Side-chain choices in a minibinder against a bacterial PhnB-like domain-containing protein

The target, a bacterial PhnB-like domain-containing protein: MAKIHAYLNFNGNCEDAFAFYKTVFHTDLIGTYRFGDMPADPNYPLNDGDKRKIMHTALMINADSMLMGSDCIENFGHKATPGTNTYIMLDVESAEEAQKLYDALVVNAQNIEMPLGEQFFAELYASFTDQFGIAWMIHYEGKNQMMNQQ

The starting minibinder, 68 residues long: SYEKRHRKLKRRFKKLAKRMFRAIAKDLQKRMGIKDPNFMDQMDDLYDDNQAKHDEAPLDRVVDKLLQ

The two are predicted to dock like this:
Amino acid sequence: MAKIHAYLNFNGNCEDAFAFYKTVFHTDLIGTYRFGDMPADPNYPLNDGDKRKIMHTALMINADSMLMGSDCIENFGHKATPGTNTYIMLDVESAEEAQKLYDALVVNAQNIEMPLGEQFFAELYASFTDQFGIAWMIHYEGKNQMMNQQ
Amino acid sequence: SYEKRHRKLKRRFKKLAKRMFRAIAKDLQKRMGIKDPNFMDQMDDLYDDNQAKHDEAPLDRVVDKLLQ
């Protein structure tokens, strides 16, 4: 059975993003590696700014899923371009968890399409783009609400 | 046992993290045109050296929470 993990690309702020995400998910980084940690090669020297950028970092969201990320280096023809067609959906088991995740992730959000609230399909739902340009959905179906209200 | 499940979960995540690090390193090798035949061995050493210096206590606490 395939497992899903998220790999996020940034254009220089991956370190700040993952410092934020480890706080949001109450977790820690498995490792952090910078482009400047790579063996030096005189054929393709890195400038000082690119050396400080994140080559790879990772954290555990839960027992089954990792969040990973890196910075894109324009000198190698790569740039992260935020799109409108991808979200990371956090499906949670309680209203408290939904509210805590929303309150943490939404800080300085670039855009809030739907603030956390009741919908016909879920007790709590939100969709927004966080301060680093990553799009999230938070979903709490409310099985307890359905059991109590049906 | 709890200790066995703890070691297994932690080992699984660290193994996946290393595999992804290697994939990124190989992709960088290709994109940057690095022809040094020792590049990946050096990147493996980088990963292992970094992990040997890593304070494992925070990760151990994360794994403890996930198993409860």

The site combined a stretch of the target's strands, including Tyr7, Ile30, Tyr33, Met55, His56, Met60, Met66 and Met68, with flanking loops that carried Asp28, Met38, Pro39, Tyr44 and His78. The binder lay across this methionine-rich surface as two helices joined by a loop. All the structures and binding effects described here were computed, and none was measured. Each design was made from the best one so far, the baseline, and judged against it.

The predicted effect of alanine 25 to methionine on binding, judged against the starting baseline, was neutral. Ala25, in the binder's first helix, had no lasting contact with the target, whereas methionine reached the target's Met55. The binder's Phe21 lost its own contact with that residue, and other contacts shifted, so the gains and losses may have cancelled out. The mutation was not kept.

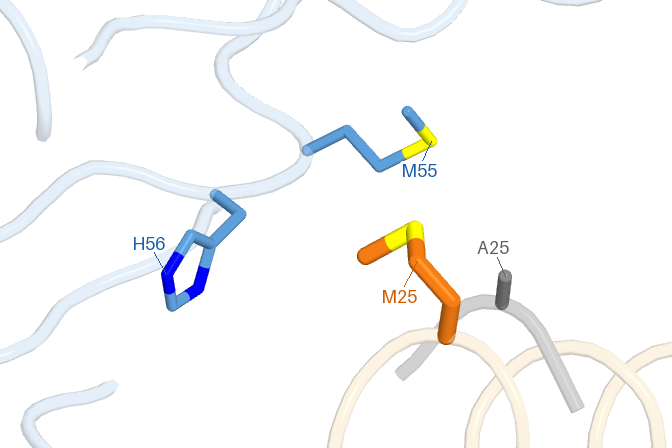
Alanine 25 to methionine, with the old side chain in gray, the new one in orange, and the target's Met55 and His56 in blue. Only one of the repeated predictions is pictured each time, with dashes for its possible hydrogen bonds; the description keeps to bonds found in a majority of the models.

The phenylalanine 39 to alanine variant was predicted to bind the target far worse. Phe39, in the binder's second helix, had rested against the target's Pro39. Alanine made no consistent contact, and the binder's Met32 also came away from the target's Met38. The ring probably helped organize the nonpolar packing around this target loop, and it stayed.

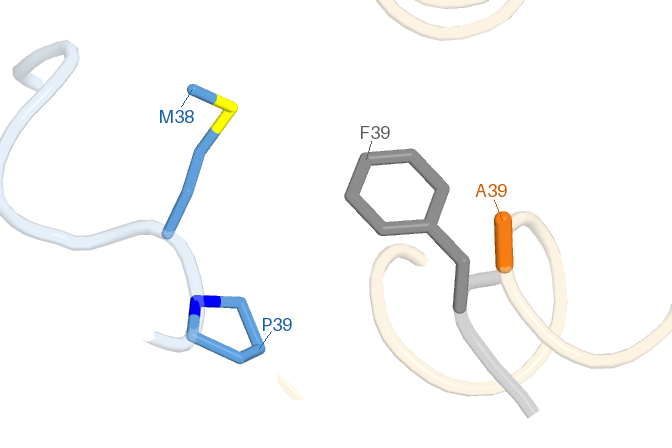
Phenylalanine 39 to alanine, beside the target's Met38 and Pro39.

Here's the takeaway for arginine 31 to glutamine with asparagine 50 to phenylalanine: predicted binding deteriorated. In the first helix, Gln31 preserved arginine's hydrogen bond and packing with the target's His78. In the second, Phe50 lay against the target's Gly31 and Tyr33 but could not replace asparagine's hydrogen bond to that tyrosine. The missing bond was a plausible cost, although the two mutations were not tested separately. Neither was kept.

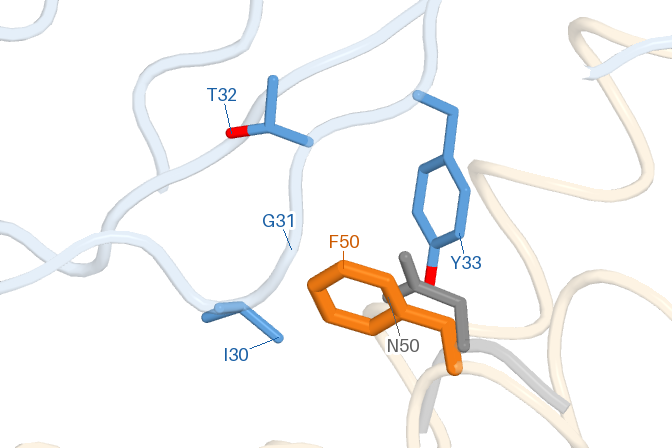
Asparagine 50 to phenylalanine, with the target's Ile30, Gly31, Thr32 and Tyr33.

The computed outcome of leucine 46 to tryptophan was a gain in binding. From the second helix, Leu46 had reached only the target's Asp37. Tryptophan spread across the target's Tyr33, Arg34, Asp37, Met38, Pro39 and Met55, and hydrogen-bonded to the Asp37 backbone. An indole offers a broad nonpolar face plus an NH donor, which likely suited a space that leucine had underfilled. This design became the baseline.

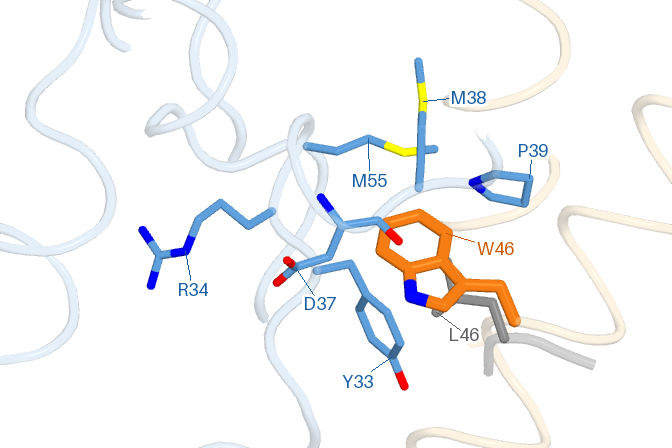
Leucine 46 to tryptophan, among the target's Tyr33, Arg34, Asp37, Met38, Pro39 and Met55.

Against that new baseline, the modelled effect of alanine 25 to serine with glycine 33 to tyrosine was a reduction in binding. Serine, like alanine, only grazed the target's Met55. In the binder's loop, Gly33 had made a backbone hydrogen bond to the target's Tyr44, and its replacement found no stable contact. Glycine permits backbone angles that other residues resist, so the loop may have suffered, but serine could also have contributed. Both mutations were dropped.

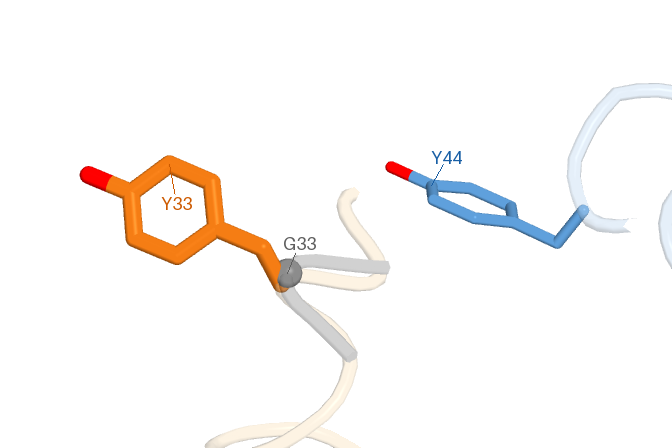
Glycine 33 to tyrosine, shown with the target's Tyr44.

The aspartate 55 to tyrosine variant was predicted to bind the target better. The binder's Asp55, in the second helix, had no regular partner on the target. Tyrosine lay along the target's Leu29, Ile30 and Gly31 and formed hydrogen bonds with Thr32, including its backbone. Salt bridges also appeared from the binder's Arg12 and Arg61 to the target's Asp64 and Asp28, respectively. A ring tipped with a hydroxyl seemed well matched to a strand offering both packing surface and polar groups. Tyr55 joined Trp46 in the baseline.

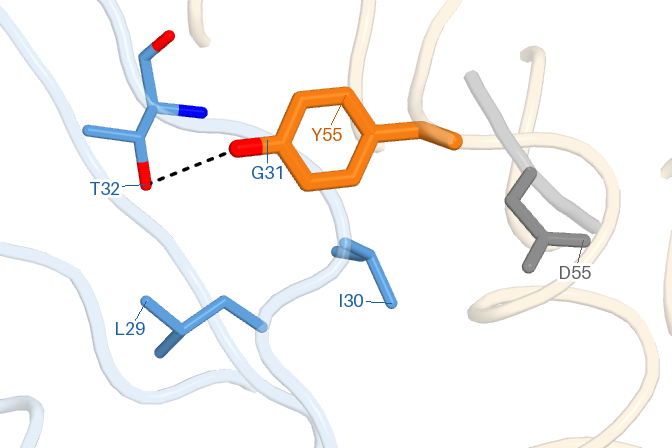
Aspartate 55 to tyrosine, with the old binder laid onto the new pose beside the target's Leu29, Ile30, Gly31 and Thr32.

For phenylalanine 21 to valine, the takeaway was that predicted binding deteriorated sharply. Phe21, in the first helix, sat against the target's Tyr33, Met55 and His56, and valine still touched the same residues. A small branched side chain presumably filled that space less well than a flat ring. The salt bridge from the binder's Arg12 to the target's Asp64 also disappeared. The baseline kept Phe21.

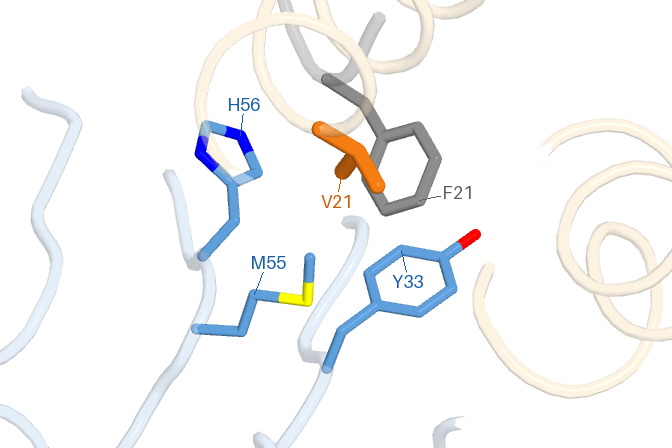
Phenylalanine 21 to valine, with the target's Tyr33, Met55 and His56.

The modelled outcome of phenylalanine 21 to methionine was a large loss of binding. Methionine held on to the target's Met55 but gave up Tyr33 and His56, while the binder's Leu28 and Trp46 both lost contact with that target methionine. A flexible hydrophobic chain was apparently no substitute for a ring next to these aromatic target residues, and the baseline stood.

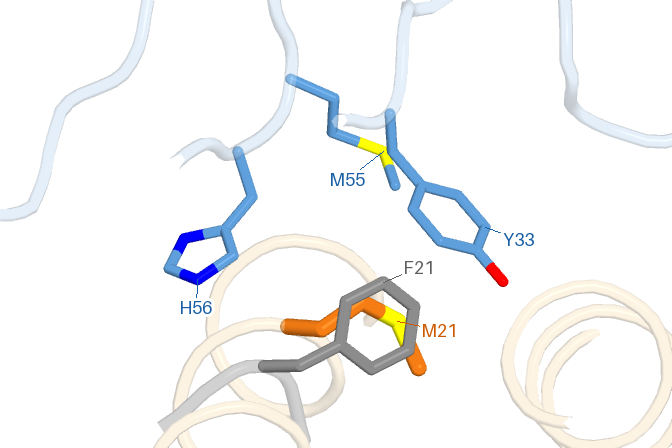
Phenylalanine 21 to methionine, with the target's Tyr33, Met55 and His56.

The predicted effect of methionine 43 to phenylalanine was a large reduction in binding. Met43, in the second helix, had fitted among the target's Met38, Pro39 and Met55, of which phenylalanine retained only Met38. Along the same helix, Gln42, Trp46 and Asn50 lost packing too. Here a rigid ring probably could not follow a contour that methionine could bend into, so Met43 remained.

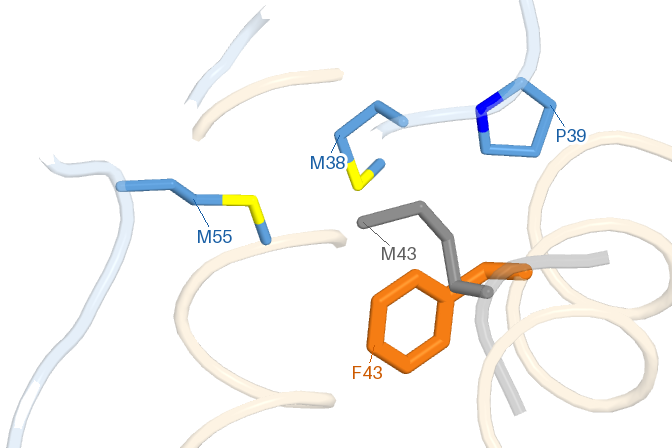
Methionine 43 to phenylalanine, near the target's Met38, Pro39 and Met55.

The tyrosine 55 to glutamine variant was computed to bind the target far worse. Glutamine only brushed the target's Leu29 through Thr32, without tyrosine's packing or its hydrogen bonds to Thr32. Being able to hydrogen-bond was evidently not enough, perhaps because the ring both covered the strand and held the hydroxyl in position. The binder kept Tyr55.

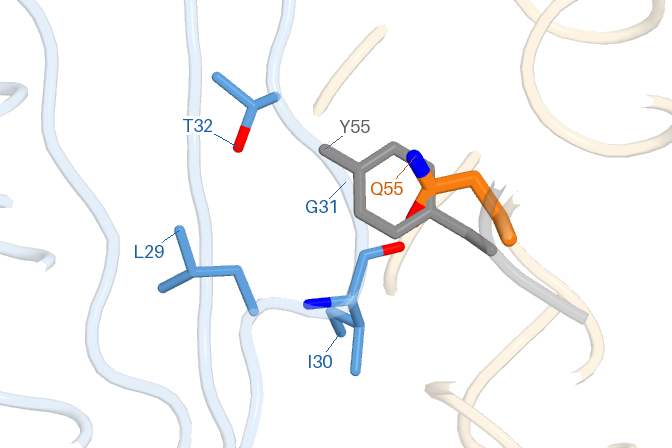
Tyrosine 55 to glutamine, alongside the target's Leu29, Ile30, Gly31 and Thr32.

Here's the takeaway for alanine 17 to tryptophan with glutamine 42 to lysine: modelled binding fell steeply. Ala17, in the first helix, had made only glancing contact with the target's Ile30 and Met66, whereas tryptophan pressed against its Ile30, Gly31, Tyr33, His56, Thr57 and Ala58. Meanwhile, the binder's Phe21 lost contact with the target's His56. In the second helix, Lys42 gave up glutamine's contact with the target's Pro39, and Met43 also came away from that proline. Tryptophan may have crowded a well-packed region, but the blame could not be assigned to either mutation alone. Both were discarded.

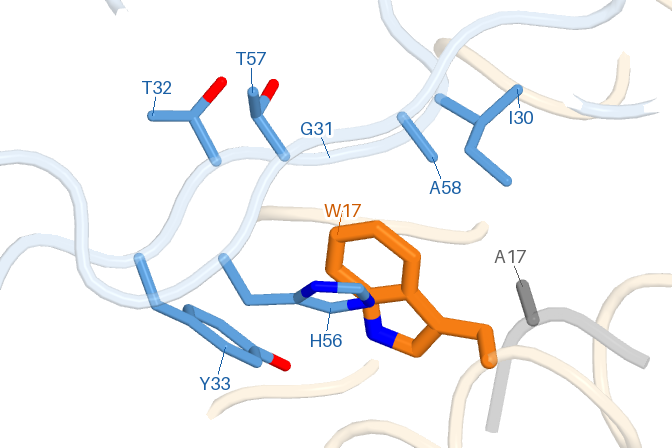
Alanine 17 to tryptophan, with the target's Ile30 through Tyr33 and His56 through Ala58.

The predicted outcome of tyrosine 55 to histidine was a large loss of binding. Histidine made no persistent contact where tyrosine had engaged the target's Leu29 through Thr32. Although aromatic, it is shorter and more polar, and it probably could not span the gap to the strand. The baseline was unchanged.

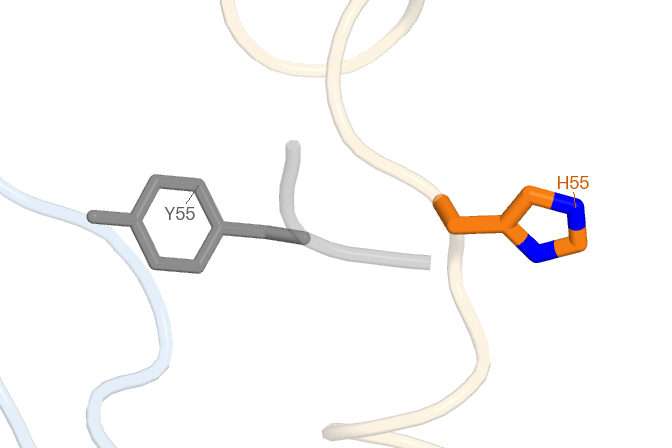
Tyrosine 55 to histidine, with the old binder laid onto the new pose and no target residue near enough to be drawn.

The computed effect of glutamine 51 to valine was a reduction in binding. Gln51, in the second helix, had hydrogen-bonded to the target's Tyr33 and Ile30 backbone. Valine still leaned on that tyrosine, but its side chain could form neither bond, which likely explained the decline. The binder's Phe21 also lost some of its packing. Gln51 was retained.

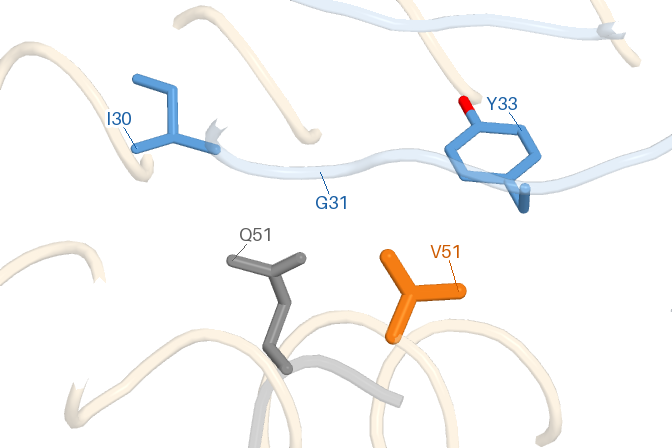
Glutamine 51 to valine, next to the target's Ile30, Gly31 and Tyr33.

The variant combining phenylalanine 21 to alanine with isoleucine 34 to asparagine was predicted to bind far worse. Ala21 still touched the target's Tyr33 and His56 but no longer its Met55. In the binder's loop, Asn34 exchanged isoleucine's contact with the target's Tyr44 for a hydrogen bond to its Asp41. The binder's Trp46 also lost the target's Met38, Pro39 and Met55. Removal of the ring was a likely cause, given the earlier designs at position 21, though the share due to Asn34 was unknown. Neither was carried forward.

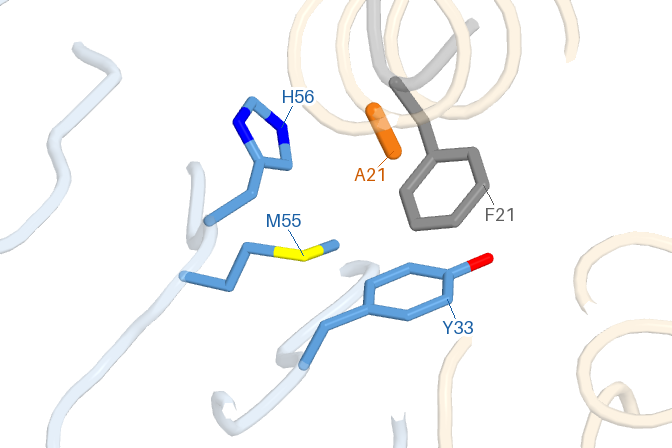
Phenylalanine 21 to alanine, with the target's Tyr33, Met55 and His56.

The takeaway for phenylalanine 21 to isoleucine was that computed binding deteriorated badly. Like valine, isoleucine preserved the contacts with the target's Tyr33, Met55 and His56, while the binder's Arg12, Phe13 and Met20 lost the target's Asp64, Ala63 and Met68, respectively. The contacts at position 21 did not themselves explain the drop, but the series pointed to a need for phenylalanine's size and flat shape. Phe21 stayed.

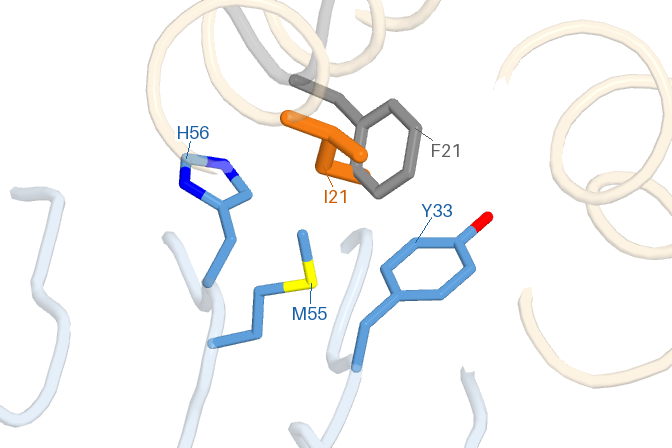
Phenylalanine 21 to isoleucine, with the target's Tyr33, Met55 and His56.

The predicted outcome of phenylalanine 13 to isoleucine with arginine 31 to methionine was a gain in binding. Both positions lay in the first helix. Ile13 kept phenylalanine's contact with the target's Met60 but not with Ala63. Met31 only skimmed the target's Phe76 and His78, where arginine had rested against the histidine. These contacts did not account for the improvement, and neither mutation could be credited alone. Both entered the baseline.

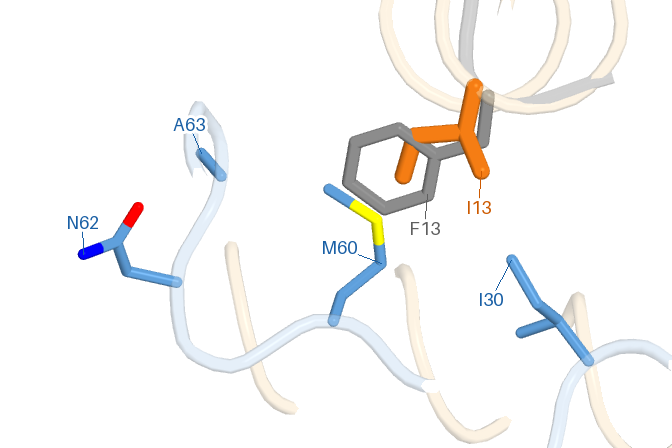
Phenylalanine 13 to isoleucine, with the target's Ile30, Met60, Asn62 and Ala63.

That design was the best overall. It carried Ile13, Met31, Trp46 and Tyr55, and was predicted to bind far better than the start, with a confidently modelled interface.

Its sequence: SYEKRHRKLKRRIKKLAKRMFRAIAKDLQKMMGIKDPNFMDQMDDWYDDNQAKHYEAPLDRVVDKLLQ

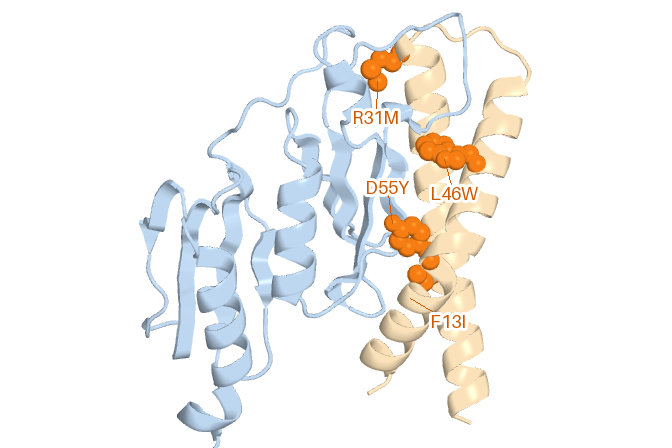
The whole final complex, with the target in pale blue, the binder in pale orange, and the side chains that differ from the start as orange spheres.

For a binder to this target, the predictions favored aromatic side chains at particular places: phenylalanine at 21 against the target's Tyr33, Met55 and His56, tryptophan at 46 reaching from its strands to Met38 and Pro39, and tyrosine at 55 along its Leu29 through Thr32. Around these, they favored a flexible methionine at 43, phenylalanine over alanine at 39, and hydrogen-bonding amides at 51 and possibly 50, facing the target's Tyr33. Ile13 and Met31 were supported only as a pair.

The predictions argued against aliphatic replacements at 21, shorter polar residues at 55, phenylalanine at 43 and valine at 51. Tryptophan at 17 and loss of the loop glycine at 33 also looked risky, though each was seen only alongside another mutation. Added bulk appeared to pay off where it reached underused target surface without disturbing the packing around Phe21 and Met43.